Designing a nanobody against a Tissierellia reverse transcriptase-like protein

The target was a reverse transcriptase-like protein from Tissierellia, or possibly one domain of it: MIKAYLTWISTPYEGEDMEIRYRIFKDEELIVKESIFEEYTKPALCGLVSMSKLLKELEKHIKDEIVVVINDGALFEMLNGTSRTKKEEVQYLGHKVRKAIDKFYNIRIENISGNHLEIQEWSNILKP

The starting nanobody, numbered sequentially along its chain, was: DVQLQESGGGLVQAGGSLRLSCAASGSLSSNYPRGWWRQAPGKEREFVARISGSGSIILADSVKGRFTISIDSAENTLALQMNRLKPEDTAVYYCFASLFGSYWGQGTQVTVSS

A model of the two together, with the target as the first chain:
């Protein structure tokens, strides 16, 4: 089983980079530890851009059972189709990310918001 | 709370057909991908087929051309049509719904006699 942990660190200031951070485990063994710096990304897009980058790395495991762990309700709603956003750019990128997810044999997205013990573990895994 | 219940398993001769169904009790969003896994005695669980909320279908190579997966949107039930069955298809078949949660049925036995 593949288990991936994803976060991003964004800024409200144009011209500053966003950091995308992910950790990928195979059968509880860390196999990927990565930090990617992207050019400024509008706050509303950061989650989708970050998920897109992680999904590209996960393509080498496309037939595996995959769990992706996030701590962000807005991204989770964009992915499960319950977001009420009217921003066309968000809708378009959300559609593209959902279609990328459809390529995977068995992928699950877990949002751990509201579970303090899981959030603590998630934060420890995603330290620099 | 969601519970999945399989039906339609049984004994069939090689070359025959079976249709499995999976009903959900409780509230399950139509955007959840749904599918089938199987487990033969002494073997690890094996992917069979999945249909996504958008209708995108994946079939395992071992069943392509023989198995068809579908959703009855009116009844919100998942089906697996299994044709040209082989003894190697003998297994317990599990319905699952995933992506935004993880739900599994208790399984239905399919036995293909030679």
């Amino acid at each position: 089983m593949i288990k991936a942990y994803l976060t991003w660190i964004s800024t409200p200031y144009e011209g500053e980079d966003m950091e995308i951070r992910y950790r990928i485990f195979k059968d509880e063994e860390l196999i990927v530890k990565e930090s990617i710096f992207e050019e400024y990304t509008k706050p509303a897009l950061c989650g989708l851009v970050s998920m897109s980058k992680l999904l590209k790395e996960l393509e080498k495991h496309i037939k595996d059972e995959i769990v992706v762990v996030i701590n962000d309700g807005a991204l989770f709603e964009m992915l499960n189709g319950t977001s009420r956003t009217k921003k066309e750019e968000v809708q378009y990128l959300g559609h593209k990310v959902r279609k990328a997810i459809d390529k995977f044999y068995n992928i699950r997205i877990e949002n751990i918001s509201g579970n303090h013990l899981e959030i603590q573990e998630w934060s420890n895994i995603l330290k620099p | 709370d969601v519970q999945l219940q399989e039906s339609g398993g049984g004994l069939v001769q090689a070359g025959g057909s079976l249709r499995l169904s999976c009903a959900a009790s409780g509230s399950l969003s139509s955007n959840y991908p749904r599918g089938w896994w199987r487990q033969a005695p002494g073997k690890e669980r094996e992917f069979v087929a999945r249909i996504s909320g958008s209708g995108s279908i994946i079939l395992a190579d071992s069943v392509k051309g023989r198995f068809t997966i579908s959703i009855d949107s009116a009844e919100n039930t998942l089906a697996l049509q299994m044709n040209r069955l082989k003894p190697e298809d003998t297994a317990v078949y599990y319905c699952f719904a995933s992506l935004f949660g993880s739900y599994w049925g208790q399984g239905t036995q399919v036995t293909v006699s030679s």

All structures and changes in binding described here were predicted by computation, and none was checked by measurement.

The first design, N31R/S102Q, scored below the starting nanobody. In the binder's CDR1, N31 had made a hydrogen bond to the backbone of target N80, while S102 in CDR3 had grazed target R108. With both side chains lengthened, the nanobody could not be placed reliably, so the responsible replacement was unclear.

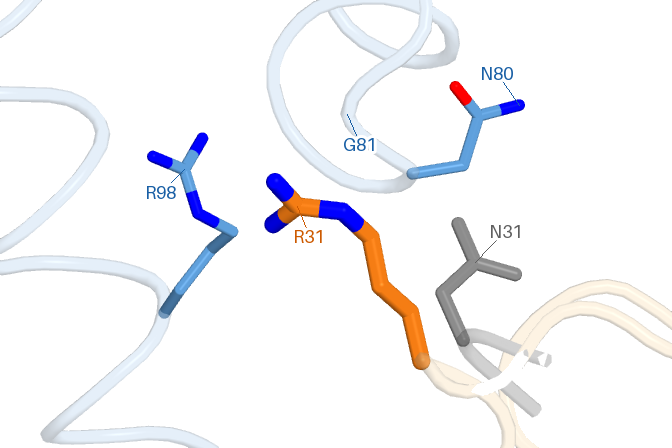
Binder N31R near target N80, G81 and R98, with the old side chain gray, the new one orange and target residues blue. Throughout, dashed lines are the polar contacts of just the one model drawn; the text follows the consensus of the predictions, so the two can differ.

S29N/N31R also ranked lower than the start. It paired the same arginine with a replacement at CDR1 position 29, which had no consistent contact with the target. The binding geometry was again uncertain. Losing the N31 hydrogen bond may have contributed, but neither design tested N31R alone.

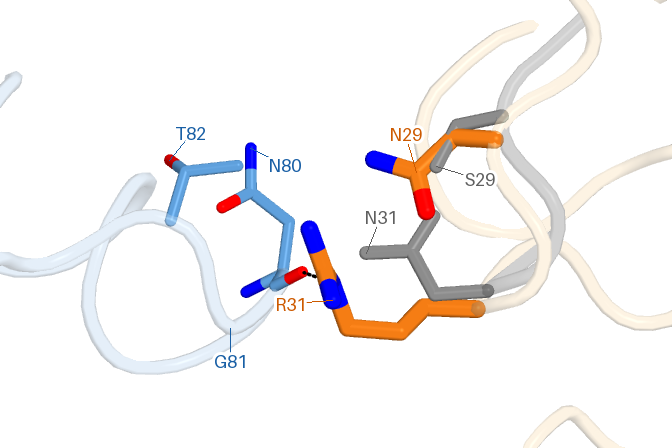
Binder S29N/N31R beside target N80, G81 and T82.

In CDR3, S98L/F100L was disfavored by the calculation relative to the start. Binder F100 had rested against target F76, L79, N80 and I109, a largely hydrophobic patch, and binder S98 had brushed target R108. No dependable complex emerged. Leucine is hydrophobic too, but it may cover this patch less well than a broad aromatic ring.

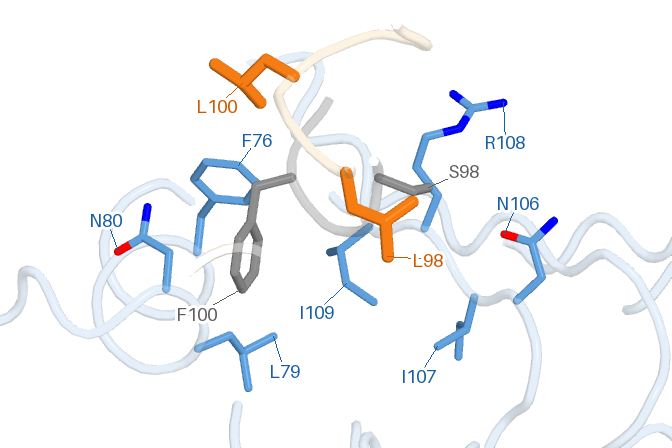
Binder S98L/F100L laid onto the earlier pose, with target F76, L79, N80 and N106 through I109.

S52N/G101V was expected to reduce affinity compared with the start. Binder S52, in CDR2, had hydrogen-bonded to target D102, and binder G101, in CDR3, had lightly touched target R108. Both replacements added bulk, and valine also restricts a backbone more than glycine does. Either effect could have mattered, though the new contacts were too uncertain to read.

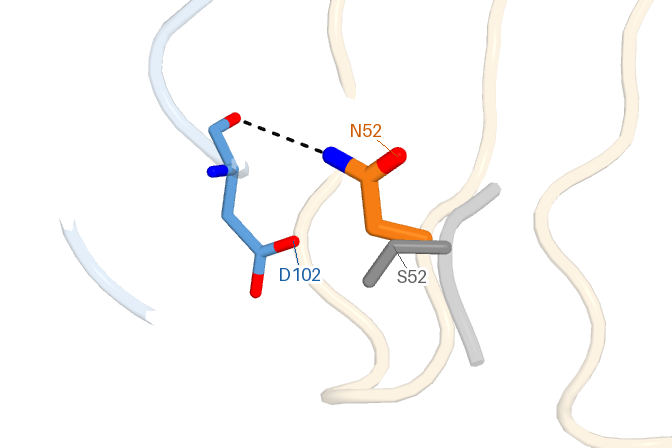
Binder S52N next to target D102.

At the same positions, S52Y/G101T scored below the start as well. A large ring replaced the serine that had bonded to target D102, and another branched residue replaced the glycine. No reliable arrangement was found, but the two designs together suggested that at least one of these sites preferred a small residue.

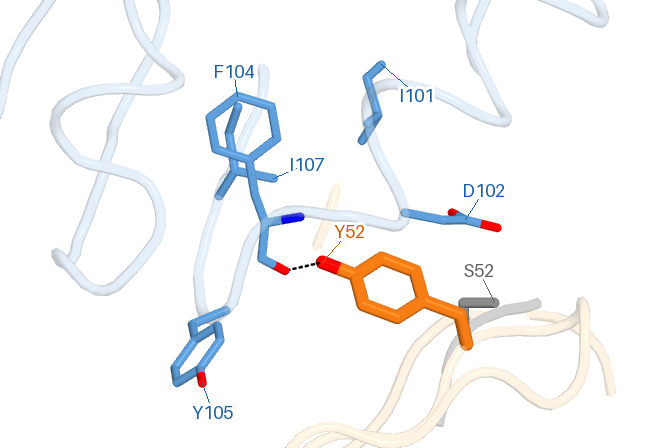
Binder S52Y among target I101, D102, F104, Y105 and I107.

N31R/Y32E, in CDR1, ranked higher than the start and became the running best. Binder R31 gave up the asparagine's hydrogen bond and lay against target N80 and G81, close to the like charge of target R98. Binder position 32 had no steady contact before or after. The glutamate may have offset the arginine's added positive charge, which would fit the earlier losses with N31R, but the contacts alone did not explain the gain.

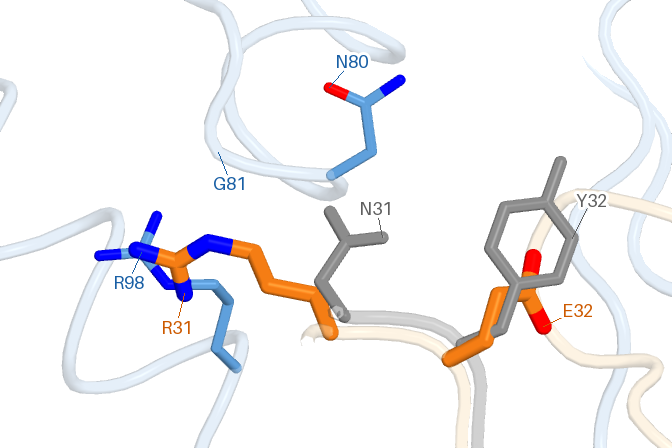
Binder N31R/Y32E with target N80, G81 and R98.

Built on this new running best, S98P/F100L was predicted to be very harmful. Binder S98 had been hydrogen-bonding to target N106 in that complex, and binder F100 still covered its hydrophobic patch. Proline removes the hydroxyl and constrains the backbone, while leucine removes the ring. Either could have unsettled CDR3, and the variant had no trustworthy placement.

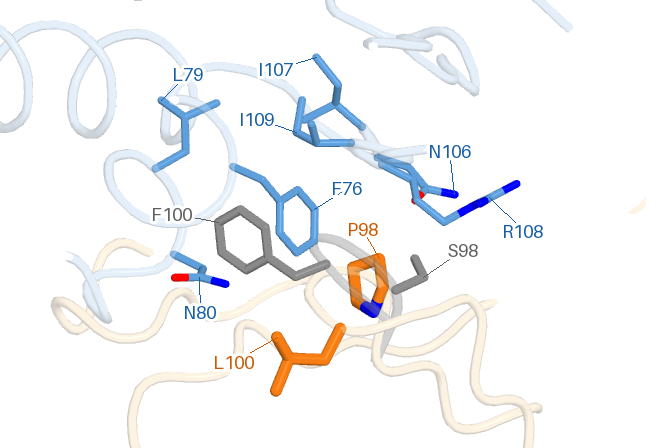
Binder S98P/F100L superimposed on the earlier pose, with target F76, L79, N80 and N106 through I109.

The CDR2 pair S52G/S54A scored below the running best. Binder position 52 kept its faint contact with target D102. The hydrogen bond from the binder's S54 side chain to that aspartate gave way to backbone bonds from A54 and G53, and binder F100 lost contact with target I109. Serine hydroxyls are good partners for a carboxylate, and the backbone substitutes apparently did not make up for the combined losses.

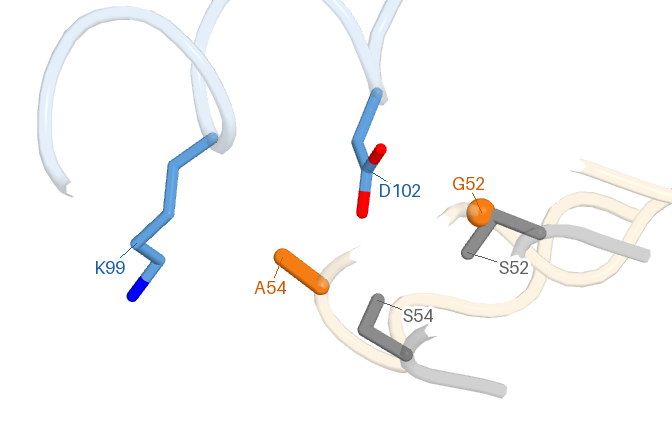
Binder S52G/S54A near target K99 and D102.

S29N/S102Q was expected to enhance affinity, and both replacements joined the running best. Binder N29 now formed a hydrogen bond to the backbone of target N80, where serine had made no lasting contact. Binder Q102 settled against target R108, which serine had only skimmed. The longer amide side chains plausibly supplied extra reach. Each had earlier appeared in a losing pair, a reminder that a pair's result need not apply to both members.

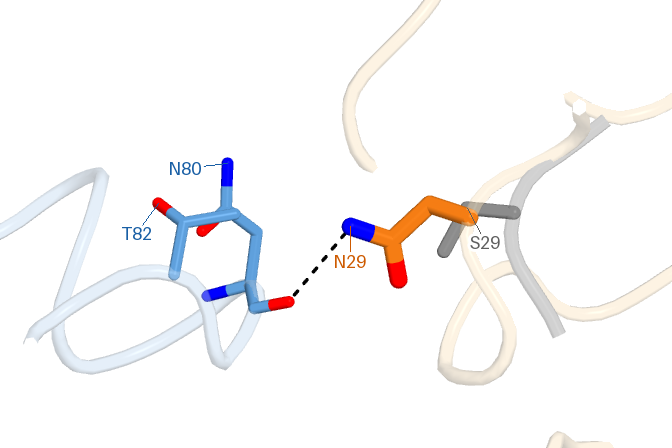
Binder S29N beside target N80 and T82.

L99I/F100Y ranked far lower than the running best. Binder L99, in CDR3, had nestled against target I101, I107, R108 and I109, with a backbone-to-backbone hydrogen bond to I109. Binder F100 had contacted target F76, L79 and N80. The replacements look conservative, yet the binding mode became uncertain. Branching nearer the backbone or adding a hydroxyl may have suited this mostly nonpolar surface poorly.

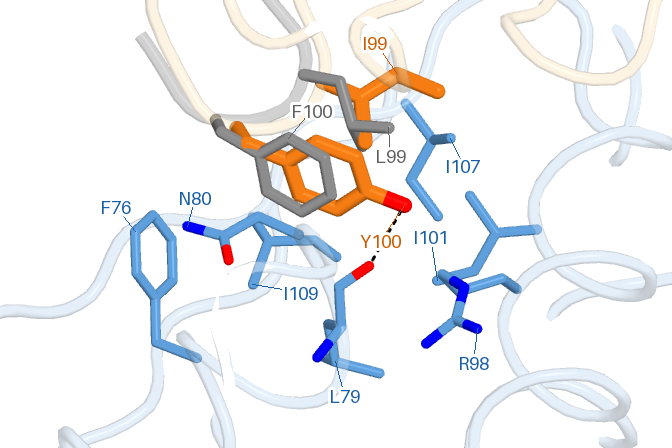
Binder L99I/F100Y with target F76, L79, N80, R98, I101, I107 and I109.

The calculation strongly disfavored I58Y/F100L. Binder I58, in CDR2, had leaned on target Y105, so this design altered two separate hydrophobic contacts, enlarging one side chain and shrinking the one on target F76 and L79. Without a credible model of the complex, their effects could not be separated.

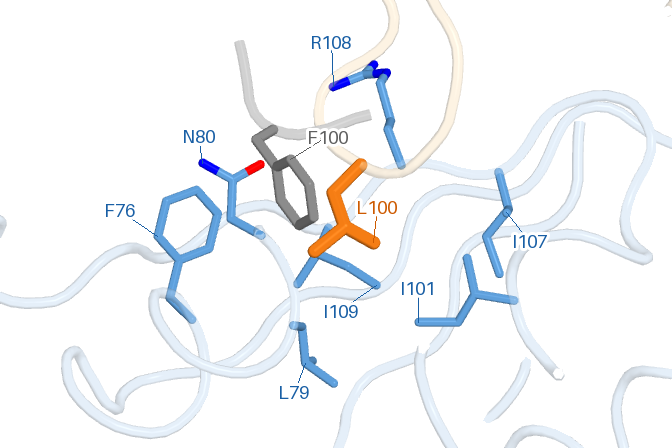
Binder F100L with target F76, L79, N80, I101 and I107 through I109.

R31D/F100L scored far below the running best. Binder R31 had lain against target G81 and R98 despite the neighboring positive charges, so aspartate might seem the more natural partner. It is much shorter, however, and it arrived with F100L, so far seen only in losing designs. The geometry was unresolved, leaving the value of the charge reversal unknown.

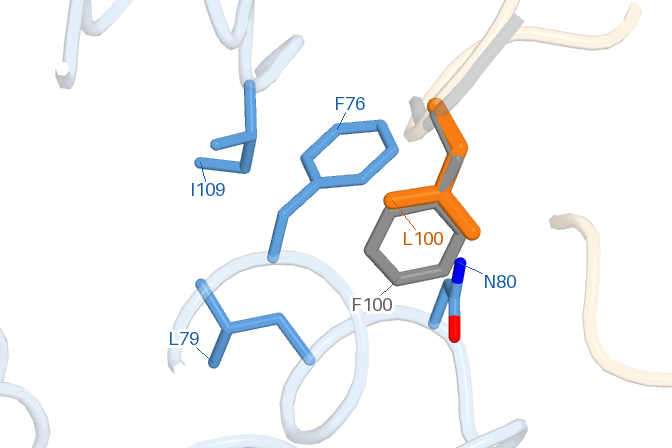
Binder F100L beside target F76, L79, N80 and I109.

S52D/G101D was expected to reduce affinity sharply. Binder S52 had been in slight contact with target D102, and binder G101 with target R108. An aspartate at 52 could have repelled the target's carboxylate, and one at 101 could have cost the loop needed flexibility. No firm placement was available to support either idea.

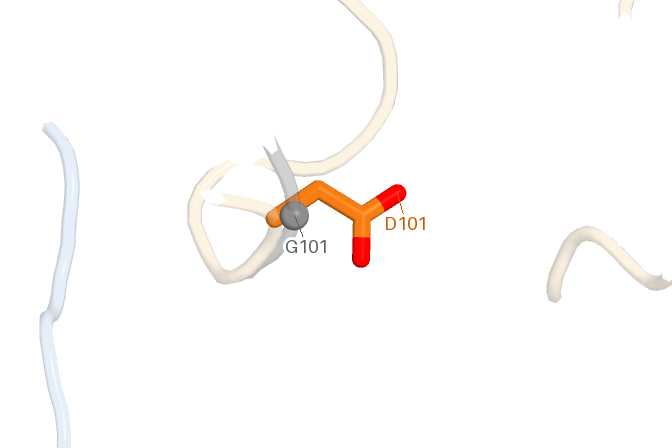
Binder G101D, with no target residue close enough to be drawn.

S52T/L99S ranked much lower than the running best. Threonine kept a hydroxyl at binder position 52, but serine at 99 removed the hydrocarbon that had met target I101, I107 and I109. Lost hydrophobic packing was a plausible cause, although the nanobody's position was uncertain and the threonine could also have contributed.

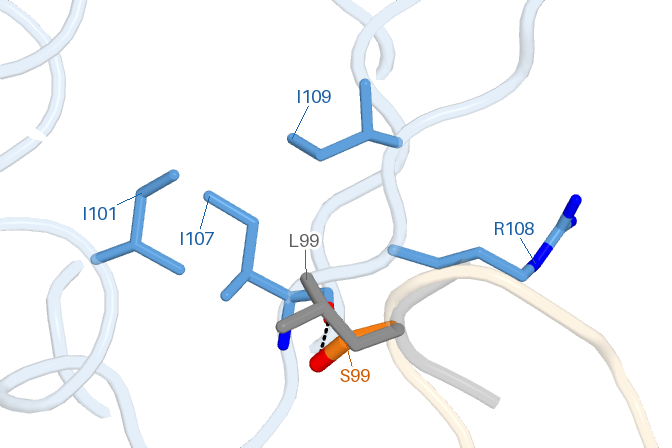
Binder L99S with target I101, I107, R108 and I109.

S52N/F100H was predicted to be very harmful. It enlarged the binder's serine beside target D102 and put a smaller, more polar ring in place of the phenylalanine on target F76, L79 and N80. No convincing complex resulted. Designs carrying leucine, tyrosine or histidine at binder position 100 had all lost, which suggested a preference for phenylalanine, though each carried a second replacement.

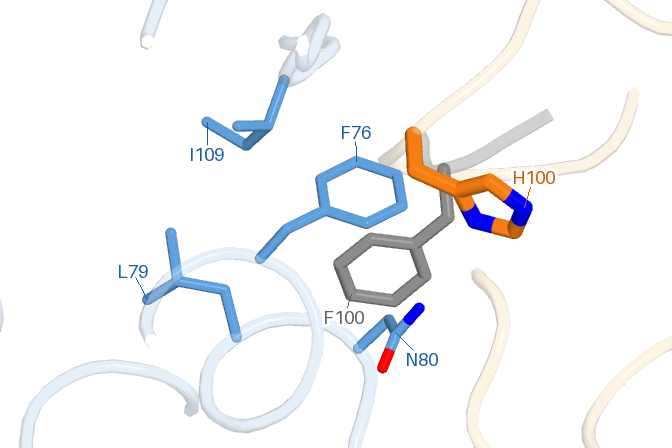
Binder F100H near target F76, L79, N80 and I109.

P33N/S98T scored far above the running best and took its place. In CDR1, binder N33 made a light contact with target I107 that proline had lacked. Binder T98 brushed target N106 and I107, much as serine had. The clearer change was at binder R31, which gained hydrogen bonds to the backbones of target M78 and L79. Removing proline may have let CDR1 position the arginine better, but neither replacement was tested alone.

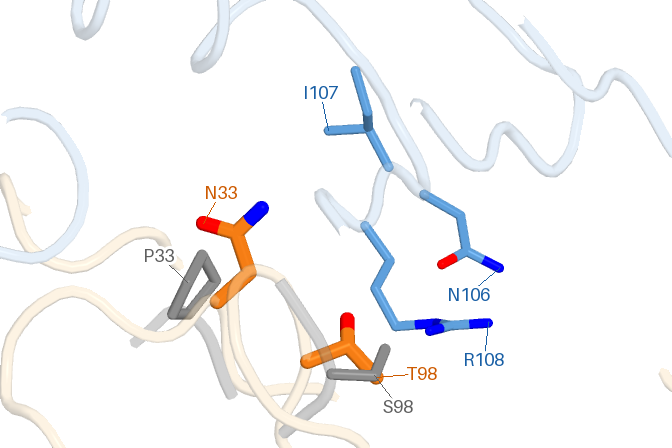
Binder P33N/S98T beside target N106, I107 and R108.

Against that running best, R31N/T98G was strongly disfavored by the calculation. Restoring asparagine removed the long side chain that had bonded to target M78 and L79 and lain along N80, G81 and R98. Glycine removed the binder's threonine side chain near target N106 and I107. Shorter reach or a looser CDR3 could have explained the loss, but the new interface could not be modelled with confidence.

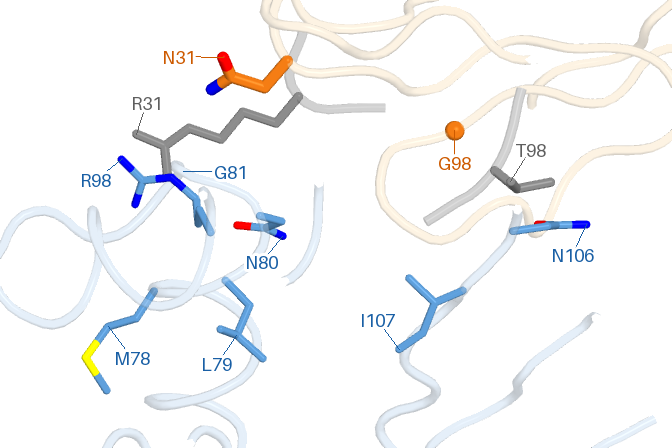
Binder R31N/T98G with target M78 through G81, R98, N106 and I107.

R50M/S54V, in CDR2, ranked far lower than the running best. Binder R50 had hydrogen-bonded to the backbones of target D102 and F104, and binder S54 to target D102. Methionine and valine kept only glancing contacts. Binder R31 also lost its bonds to target M78 and L79, and binder R45 its salt bridge to target E65. New contacts from binder S52 and S56 to target D102, and from binder I58 to target K103, apparently could not compensate for the missing polar interactions.

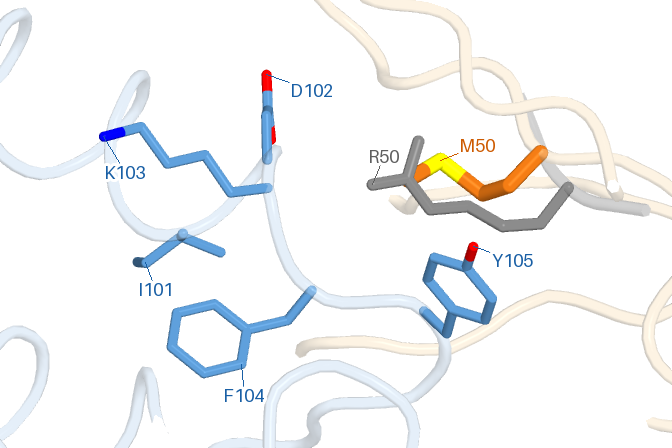
Binder R50M with target I101 through Y105.

The best design overall carried S29N/N31R/Y32E/P33N/S98T/S102Q, ranked far higher than the start and had a confidently predicted interface: DVQLQESGGGLVQAGGSLRLSCAASGSLNSRENRGWWRQAPGKEREFVARISGSGSIILADSVKGRFTISIDSAENTLALQMNRLKPEDTAVYYCFATLFGQYWGQGTQVTVSS

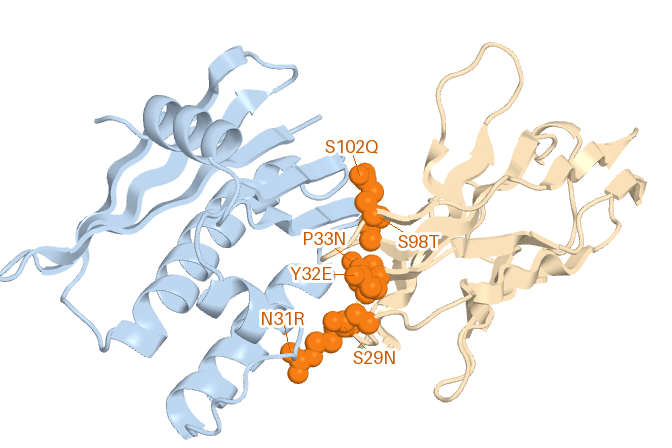
The final complex, with the target pale blue, the binder pale orange and side chains that differ from the start as orange spheres.

For this target, the predictions favored a hydrophobic center in CDR3, with binder L99 against target I101, I107 and I109, and binder F100 against target F76, L79 and N80. Beside it, binder I58 and framework F47 met target Y105, and framework W37 met target N106. The nanobody's framework also supplied salt bridges, from R45 to target E65 and from D61 to target K63.

Around that center, they favored hydrogen-bond donors: binder R50 for the target backbone at D102 and F104, small serines at binder 52 and 54 for target D102, and binder N29 and R31 for the target backbone from M78 to N80. Binder Q102 added reach toward target R108. The gains came in pairs, so binder R31 was supported together with E32, N29 with Q102, and N33 with T98. The calculation disfavored designs that replaced binder L99 or F100, enlarged S52 or G101, or stripped the hydrogen-bonding side chains from CDR2.